# Designing a minibinder against an antibiotic biosynthesis monooxygenase

The target is an antibiotic biosynthesis monooxygenase from Desulfobacteraceae.

Target sequence: MKISAVTVRVKKTFVNDFIEASKIHQADTVKEEGNLRFDFLQSLDDPTLFLFYEAYKSQADIEIHRKADSYRSWREAVDPWMSVPRVGVGYRAVAPDEGESFGYP

Starting binder: SSEEIKSEIERIIQMLSQDYMKAMLELSELEQQAKEEGDPEKEKKVRELKRQVIKAFIAAIMRLNKLRSQN

No laboratory measurements went into this account: the structures and the binding effects are all computational predictions.

## Trial 1: S17D + K50H

In the starting design, binder S17 hydrogen-bonded to target E76, and binder K50 formed a salt bridge with target D17. Under the S17D + K50H variant, interaction with the target was predicted to be strongly disfavoured, so the starting design remained the current lead. The model gave no reliable placement for either new side chain. One plausible reason is charge: D17 puts an acid near acidic E76, while histidine is a weaker positive partner than lysine for target D17.

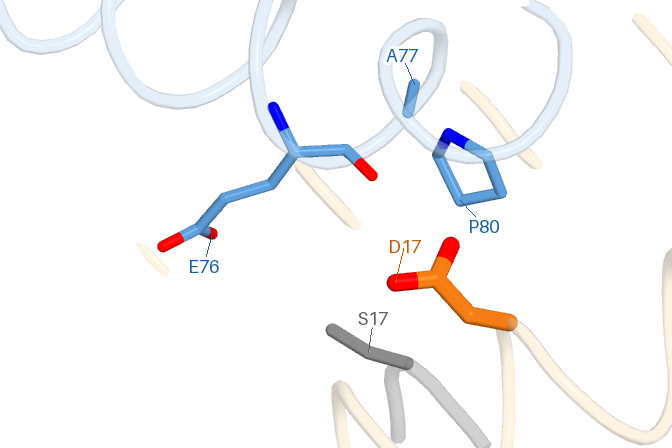
Close-up of S17D near target E76, A77 and P80, with the old side chain in gray, the new one in orange and the target in blue. Only one of the repeated predictions is pictured each time, with dashes for its possible hydrogen bonds; the text goes by what most predictions agree on, which may be fewer bonds.

## Trial 2: S17E + I61F

This pair returned to S17, the partner of target E76, and also changed I61, which packed against target S73 and E76. The S17E + I61F mutation was predicted to compromise affinity for the target severely, and the current lead did not change. No trustworthy new contacts could be read. Glutamate would again set negative charge near E76, and phenylalanine is bulkier than isoleucine; either could have hurt.

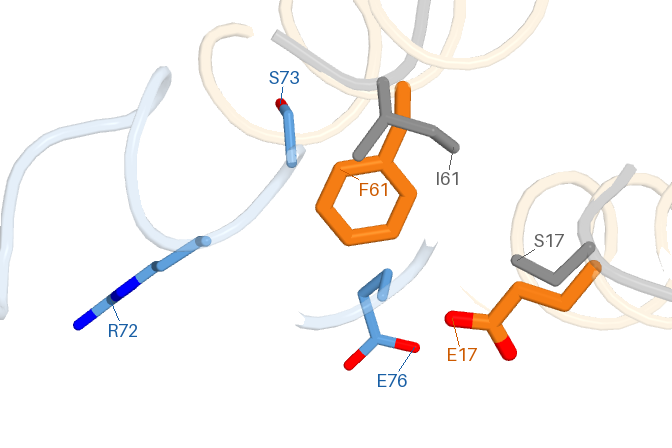
Close-up of S17E and I61F with target R72, S73 and E76.

## Trial 3: Y20N + R68K

Binder Y20 used its side chain to hydrogen-bond to the backbone of target A77 and also packed against A77 and W81. R68 sat near target R72, a pairing of like charges. As a result of Y20N + R68K, affinity toward the target was predicted to be lost, though less drastically than in the first two trials. The lead was kept. N20 held no steady contact, and K68 still faced R72 with the same charge. Binder I13 gained packing on E76, while K55 lost its packing on I24. Asparagine is smaller and has no aromatic ring, which probably explains the missing contact with W81.

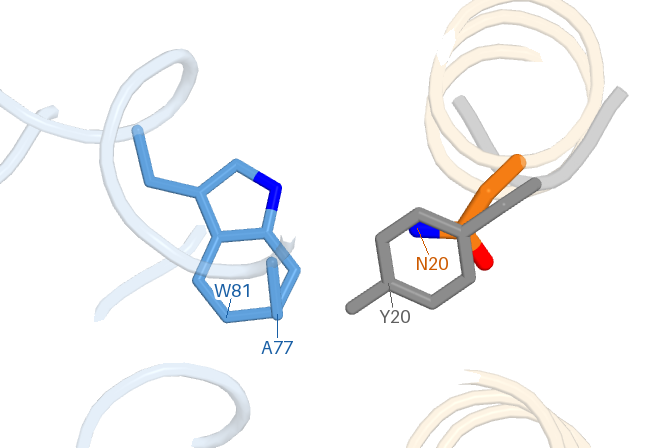
Close-up of Y20N beside target A77 and W81.

## Trial 4: Y20M + I54K

Here Y20, with its A77 and W81 contacts, changed alongside I54, which packed against target D17, A21 and W81. Under the Y20M + I54K variant, interaction with the target was predicted to be strongly disfavoured, leaving the lead in place. The predicted complex was too uncertain to show what the new residues touched. A charged lysine probably suits the largely nonpolar surroundings of A21 and W81 poorly, even with D17 nearby.

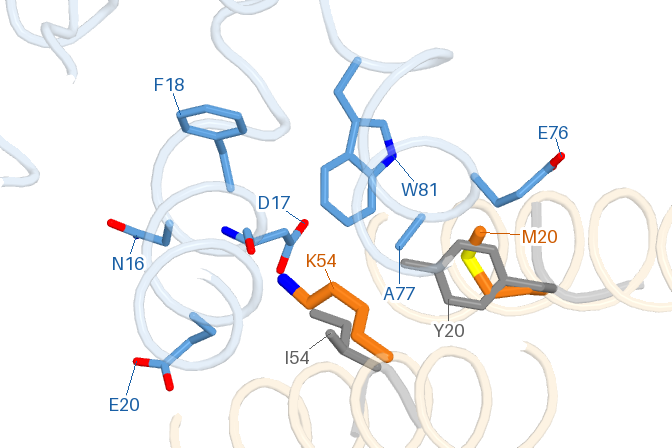
Close-up of Y20M and I54K, laid onto the earlier design's pose, with target D17, A77 and W81 among the residues drawn.

## Trial 5: Y20M + L25V

Methionine was tried again at Y20, this time with a change at L25, which packed on target F14. The Y20M + L25V mutation was predicted to compromise affinity for the target, by a clear but not extreme amount, and was not carried forward. M20 still packed on W81 but lost both the hydrogen bond to A77 and the packing there. V25 made only slight contact with F14. Methionine has no hydroxyl to replace tyrosine's, a likely part of the cost.

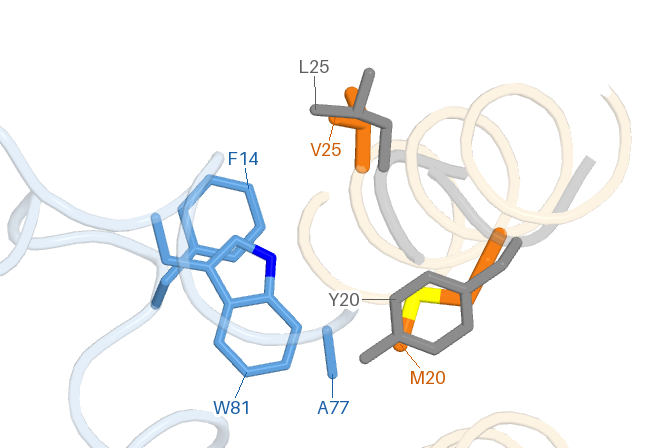
Close-up of Y20M and L25V with target F14, A77 and W81.

## Trial 6: Y20R + I58L

Y20 was changed together with I58, which packed against target A21, I24 and A77. As a result of Y20R + I58L, affinity toward the target was predicted to be lost by a wide margin. The lead stood. With no dependable pose, the new contacts are unknown. Arginine lacks tyrosine's aromatic ring, which may matter beside W81; the share due to I58L cannot be separated.

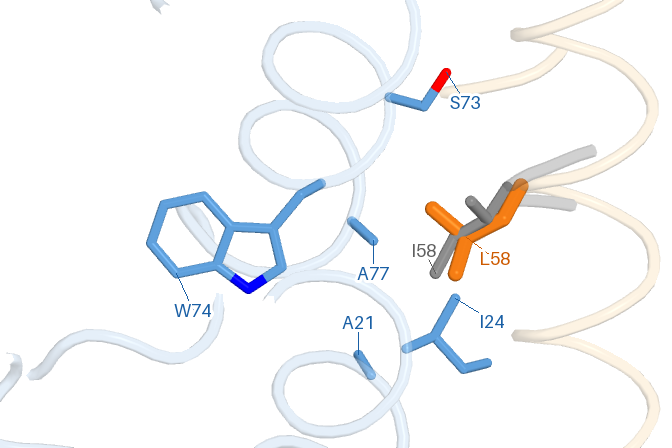
Close-up of I58L with target A21, I24, S73, W74 and A77.

## Trial 7: Y20E + F57A

Y20 was paired with F57, whose ring packed on target E76 and A77. Under the Y20E + F57A variant, interaction with the target was predicted to be strongly disfavoured, and both original residues were retained. The model could not place the altered interface securely. The pair removed two aromatic side chains and added a negative charge in a region that includes E76, a plausible double penalty.

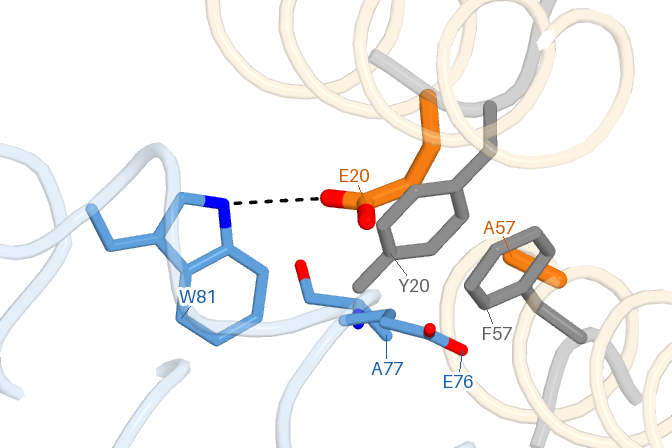
Close-up of Y20E and F57A with target E76, A77 and W81.

## Trial 8: R51E + F57I

Binder R51 packed along target E20, and F57 covered E76 and A77. The R51E + F57I mutation was predicted to compromise affinity for the target heavily, so the lead carried on unchanged. No new contact could be assigned with confidence. Reversing the charge at position 51 would set glutamate against E20, where repulsion is expected; whether F57I added to the loss is unclear.

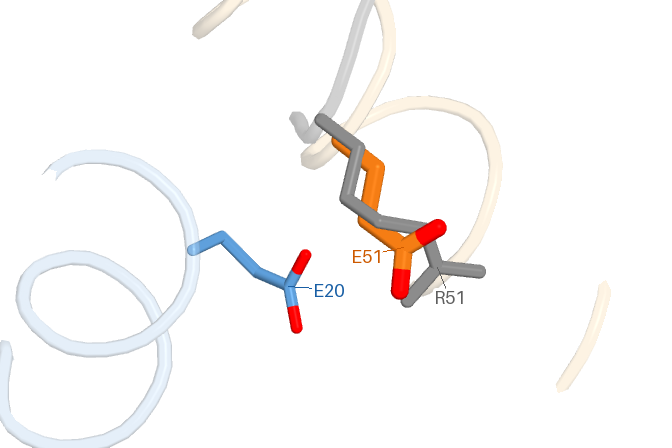
Close-up of R51E facing target E20.

## Trial 9: Y20V + I58L

I58L returned, now beside valine at position 20. The original pair covered target A77 and W81 from Y20, and A21, I24 and A77 from I58. As a result of Y20V + I58L, affinity toward the target was predicted to be lost, again by a large margin, and the lead held. The contacts could not be resolved. Valine offers neither a ring nor a hydrogen-bonding side chain, which may explain part of the drop.

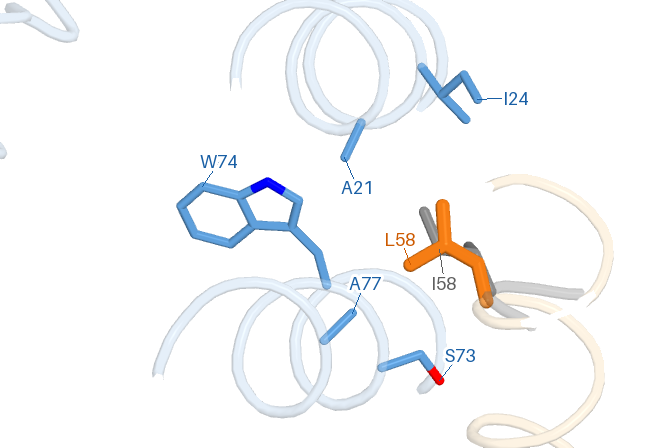
Close-up of I58L near target A21, I24, S73, W74 and A77.

## Trial 10: S17Y + Y20W

This pair put larger aromatics at S17, the partner of E76, and at Y20, the partner of A77 and W81. Under the S17Y + Y20W variant, interaction with the target was predicted to be disfavoured, a plain setback that left the lead untouched. Yet Y17 packed on E76 and P80, and W20 kept the hydrogen bond to A77's backbone and the packing on A77 and W81. The M62 backbone and N65 also gained hydrogen bonds to S73, while F57 lost its packing on E76. These contacts do not explain the result.

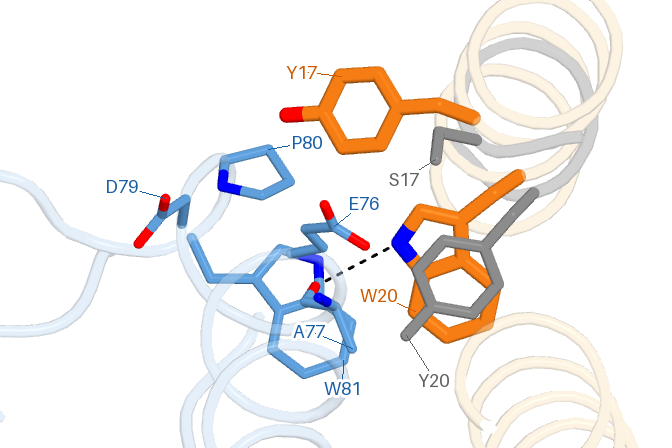
Close-up of S17Y and Y20W with target E76, A77, D79, P80 and W81.

## Trial 11: L25I + F57H

L25 packed on target F14, and F57 on E76 and A77. The L25I + F57H mutation was predicted to compromise affinity for the target greatly, and neither change was kept. The modelled interface was too unsettled to interpret. Histidine is more polar than phenylalanine and may cover A77 less well, but L25I could also have contributed.

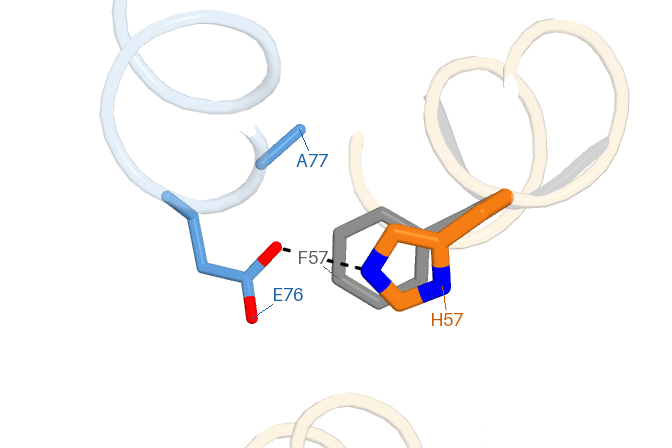
Close-up of F57H with target E76 and A77.

## Trial 12: I54E + K55Q

I54 packed against target D17, A21 and W81, while its neighbour K55 lay against I24. As a result of I54E + K55Q, affinity toward the target was predicted to be lost on a large scale. The lead survived intact. Nothing firm can be said about the new contacts. Glutamate would bring a negative charge near D17 and into nonpolar surroundings, a likely mismatch.

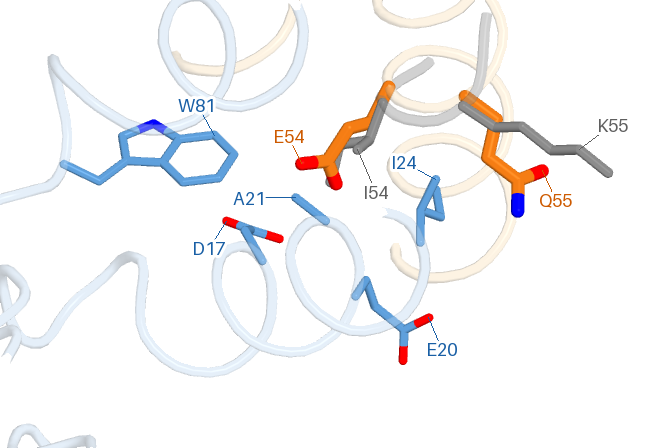
Close-up of I54E and K55Q, laid onto the earlier design's pose, with target D17, E20, A21, I24 and W81.

## Trial 13: S28I + R51E

S28 made only marginal contact with target F14 and D17; R51 packed on E20. Under the S28I + R51E variant, interaction with the target was predicted to be strongly disfavoured, and the lead was unchanged. The new side chains had no reliable positions. Glutamate facing E20 is again a reasonable suspect, although S28I was not tested alone.

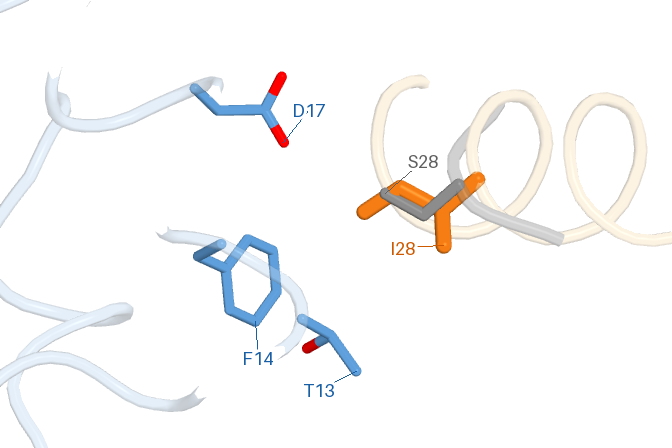
Close-up of S28I with target T13, F14 and D17.

## Trial 14: I54L + I61Y

I54 contacted D17, A21 and W81, and I61 contacted S73 and E76. The I54L + I61Y mutation was predicted to compromise affinity for the target substantially, so both isoleucines stayed. No dependable contacts emerged. Leucine is as nonpolar as isoleucine, so polarity cannot explain a loss at position 54; tyrosine's extra bulk at position 61 may be the problem.

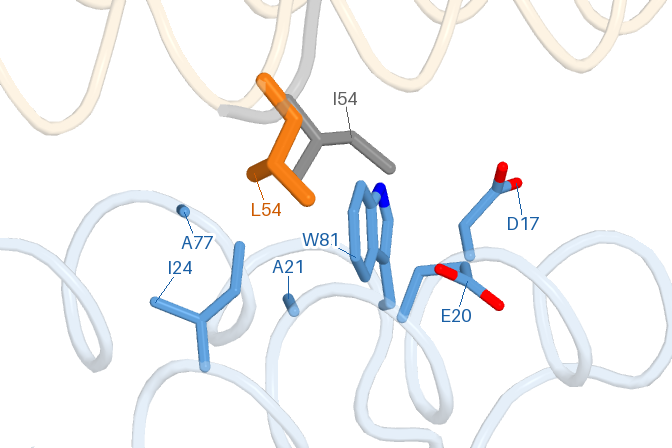
Close-up of I54L with target D17, E20, A21, I24, A77 and W81.

## Trial 15: L25V + I61A

L25 packed on target F14, and I61 on S73 and E76. As a result of L25V + I61A, affinity toward the target was predicted to be gained, and by a large margin. Both mutations entered the new current lead. V25 only grazed F14, and A61 kept S73 but gave up E76. Elsewhere, the M62 backbone and N65 hydrogen-bonded to S73, and K66 packed on D69, while K55 lost I24. The smaller alanine may let the helix sit better here, though L25V's share is unknown.

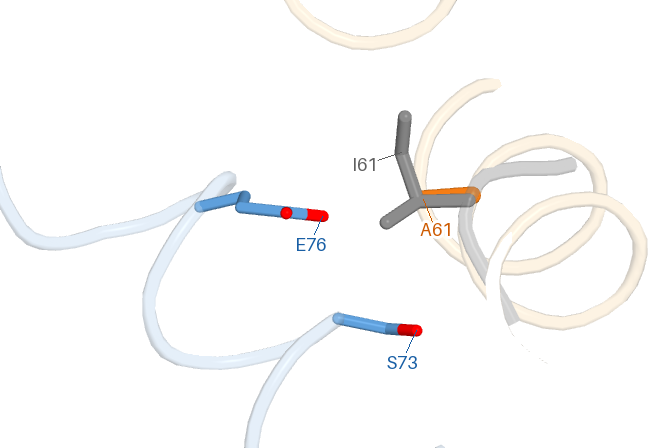
Close-up of I61A with target S73 and E76.

## Trial 16: N65D + K66R

In the new lead, N65 packed on target D69 and R72 and hydrogen-bonded to S73 and E76; K66 packed on D69. Under the N65D + K66R variant, interaction with the target was predicted to be strongly disfavoured, and the lead from the previous trial was kept. D65 gained a salt bridge with R72 and R66 one with D69. However, D65 also sat near like-charged D69 and lost N65's hydrogen bonds. The M62 backbone bond to S73 and binder S69's bond to target D69 disappeared too. Added negative charge near D69 probably outweighed the new salt bridges.

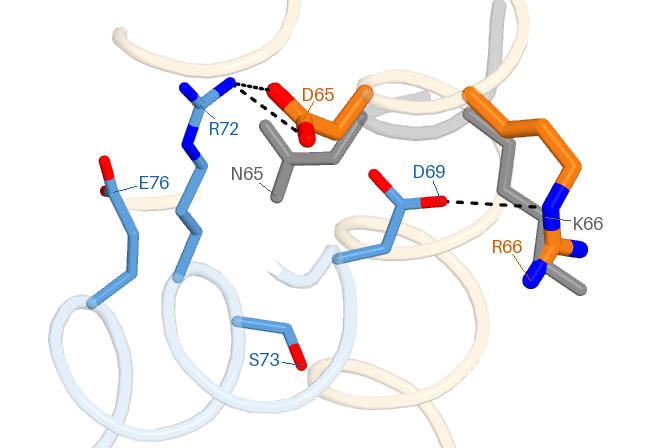
Close-up of N65D and K66R with target D69, R72, S73 and E76.

## Trial 17: M21Q + M62K

M21 packed on target P80. M62 packed on D69 and S70, with its backbone hydrogen-bonded to S73. The M21Q + M62K mutation was predicted to boost affinity for the target, a clear gain, and both changes joined the lead. Q21 kept P80 and added hydrogen bonds to the backbone of E76 and A77 and to W81. K62 formed a salt bridge with D28, still packed on S70 and kept its backbone bond to S73. R51 gained a salt bridge with E20, while K66's packing on D69 and S69's bond to D69 were lost. The added polar and charged pairings plausibly account for the gain, but the two mutations were not separated.

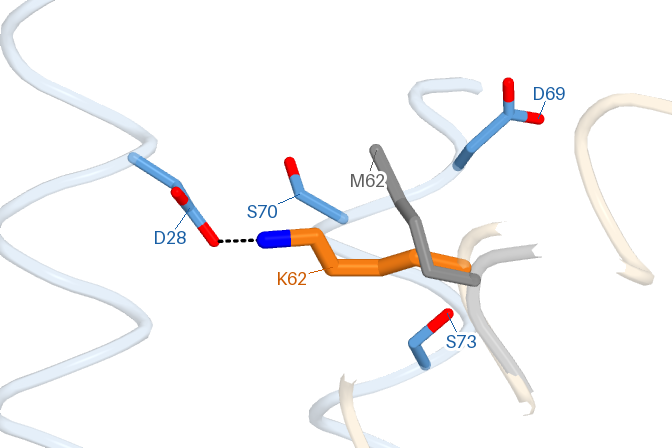
Close-up of M62K with target D28, D69, S70 and S73.

## The overall best design

The last lead was the best overall, predicted to be far better than the start. It carries L25V, I61A, M21Q and M62K.

Final binder: SSEEIKSEIERIIQMLSQDYQKAMVELSELEQQAKEEGDPEKEKKVRELKRQVIKAFIAAAKRLNKLRSQN

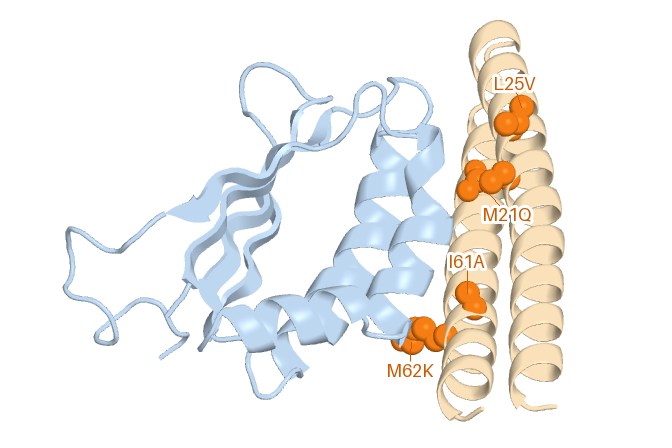
The whole final complex, with the target in pale blue, the binder in pale orange and the side chains changed from the start as orange spheres.

## What this target wants from a binder

The predictions favor an aromatic, hydrogen-bonding side chain at binder position 20, against target A77 and W81. Tyrosine was never improved upon; tryptophan kept the contacts but came with S17Y in a weaker design. Nearby, F57 covers E76 and A77, and I54 and I58 pack on the nonpolar patch around A21. Every replacement tried at these three positions accompanied a large predicted loss, though always with a second mutation.

Around that core, charge should complement the target. Lysine at position 50 suits D17, arginine at 51 suits E20, and lysine at 62 can reach D28. Glutamine at 21 can combine packing on P80 with hydrogen bonds. Asparagine at 65 seems preferable to aspartate near D69.

Position 61 appears to favor a small side chain: alanine was in a winning pair, while phenylalanine and tyrosine were in losing ones. The things to avoid are acids facing E20 or E76, charged residues at position 54, and bulk at position 61. These remain cautious lessons, since every trial changed two residues at once, and a richer set of contacts did not always bring a better prediction.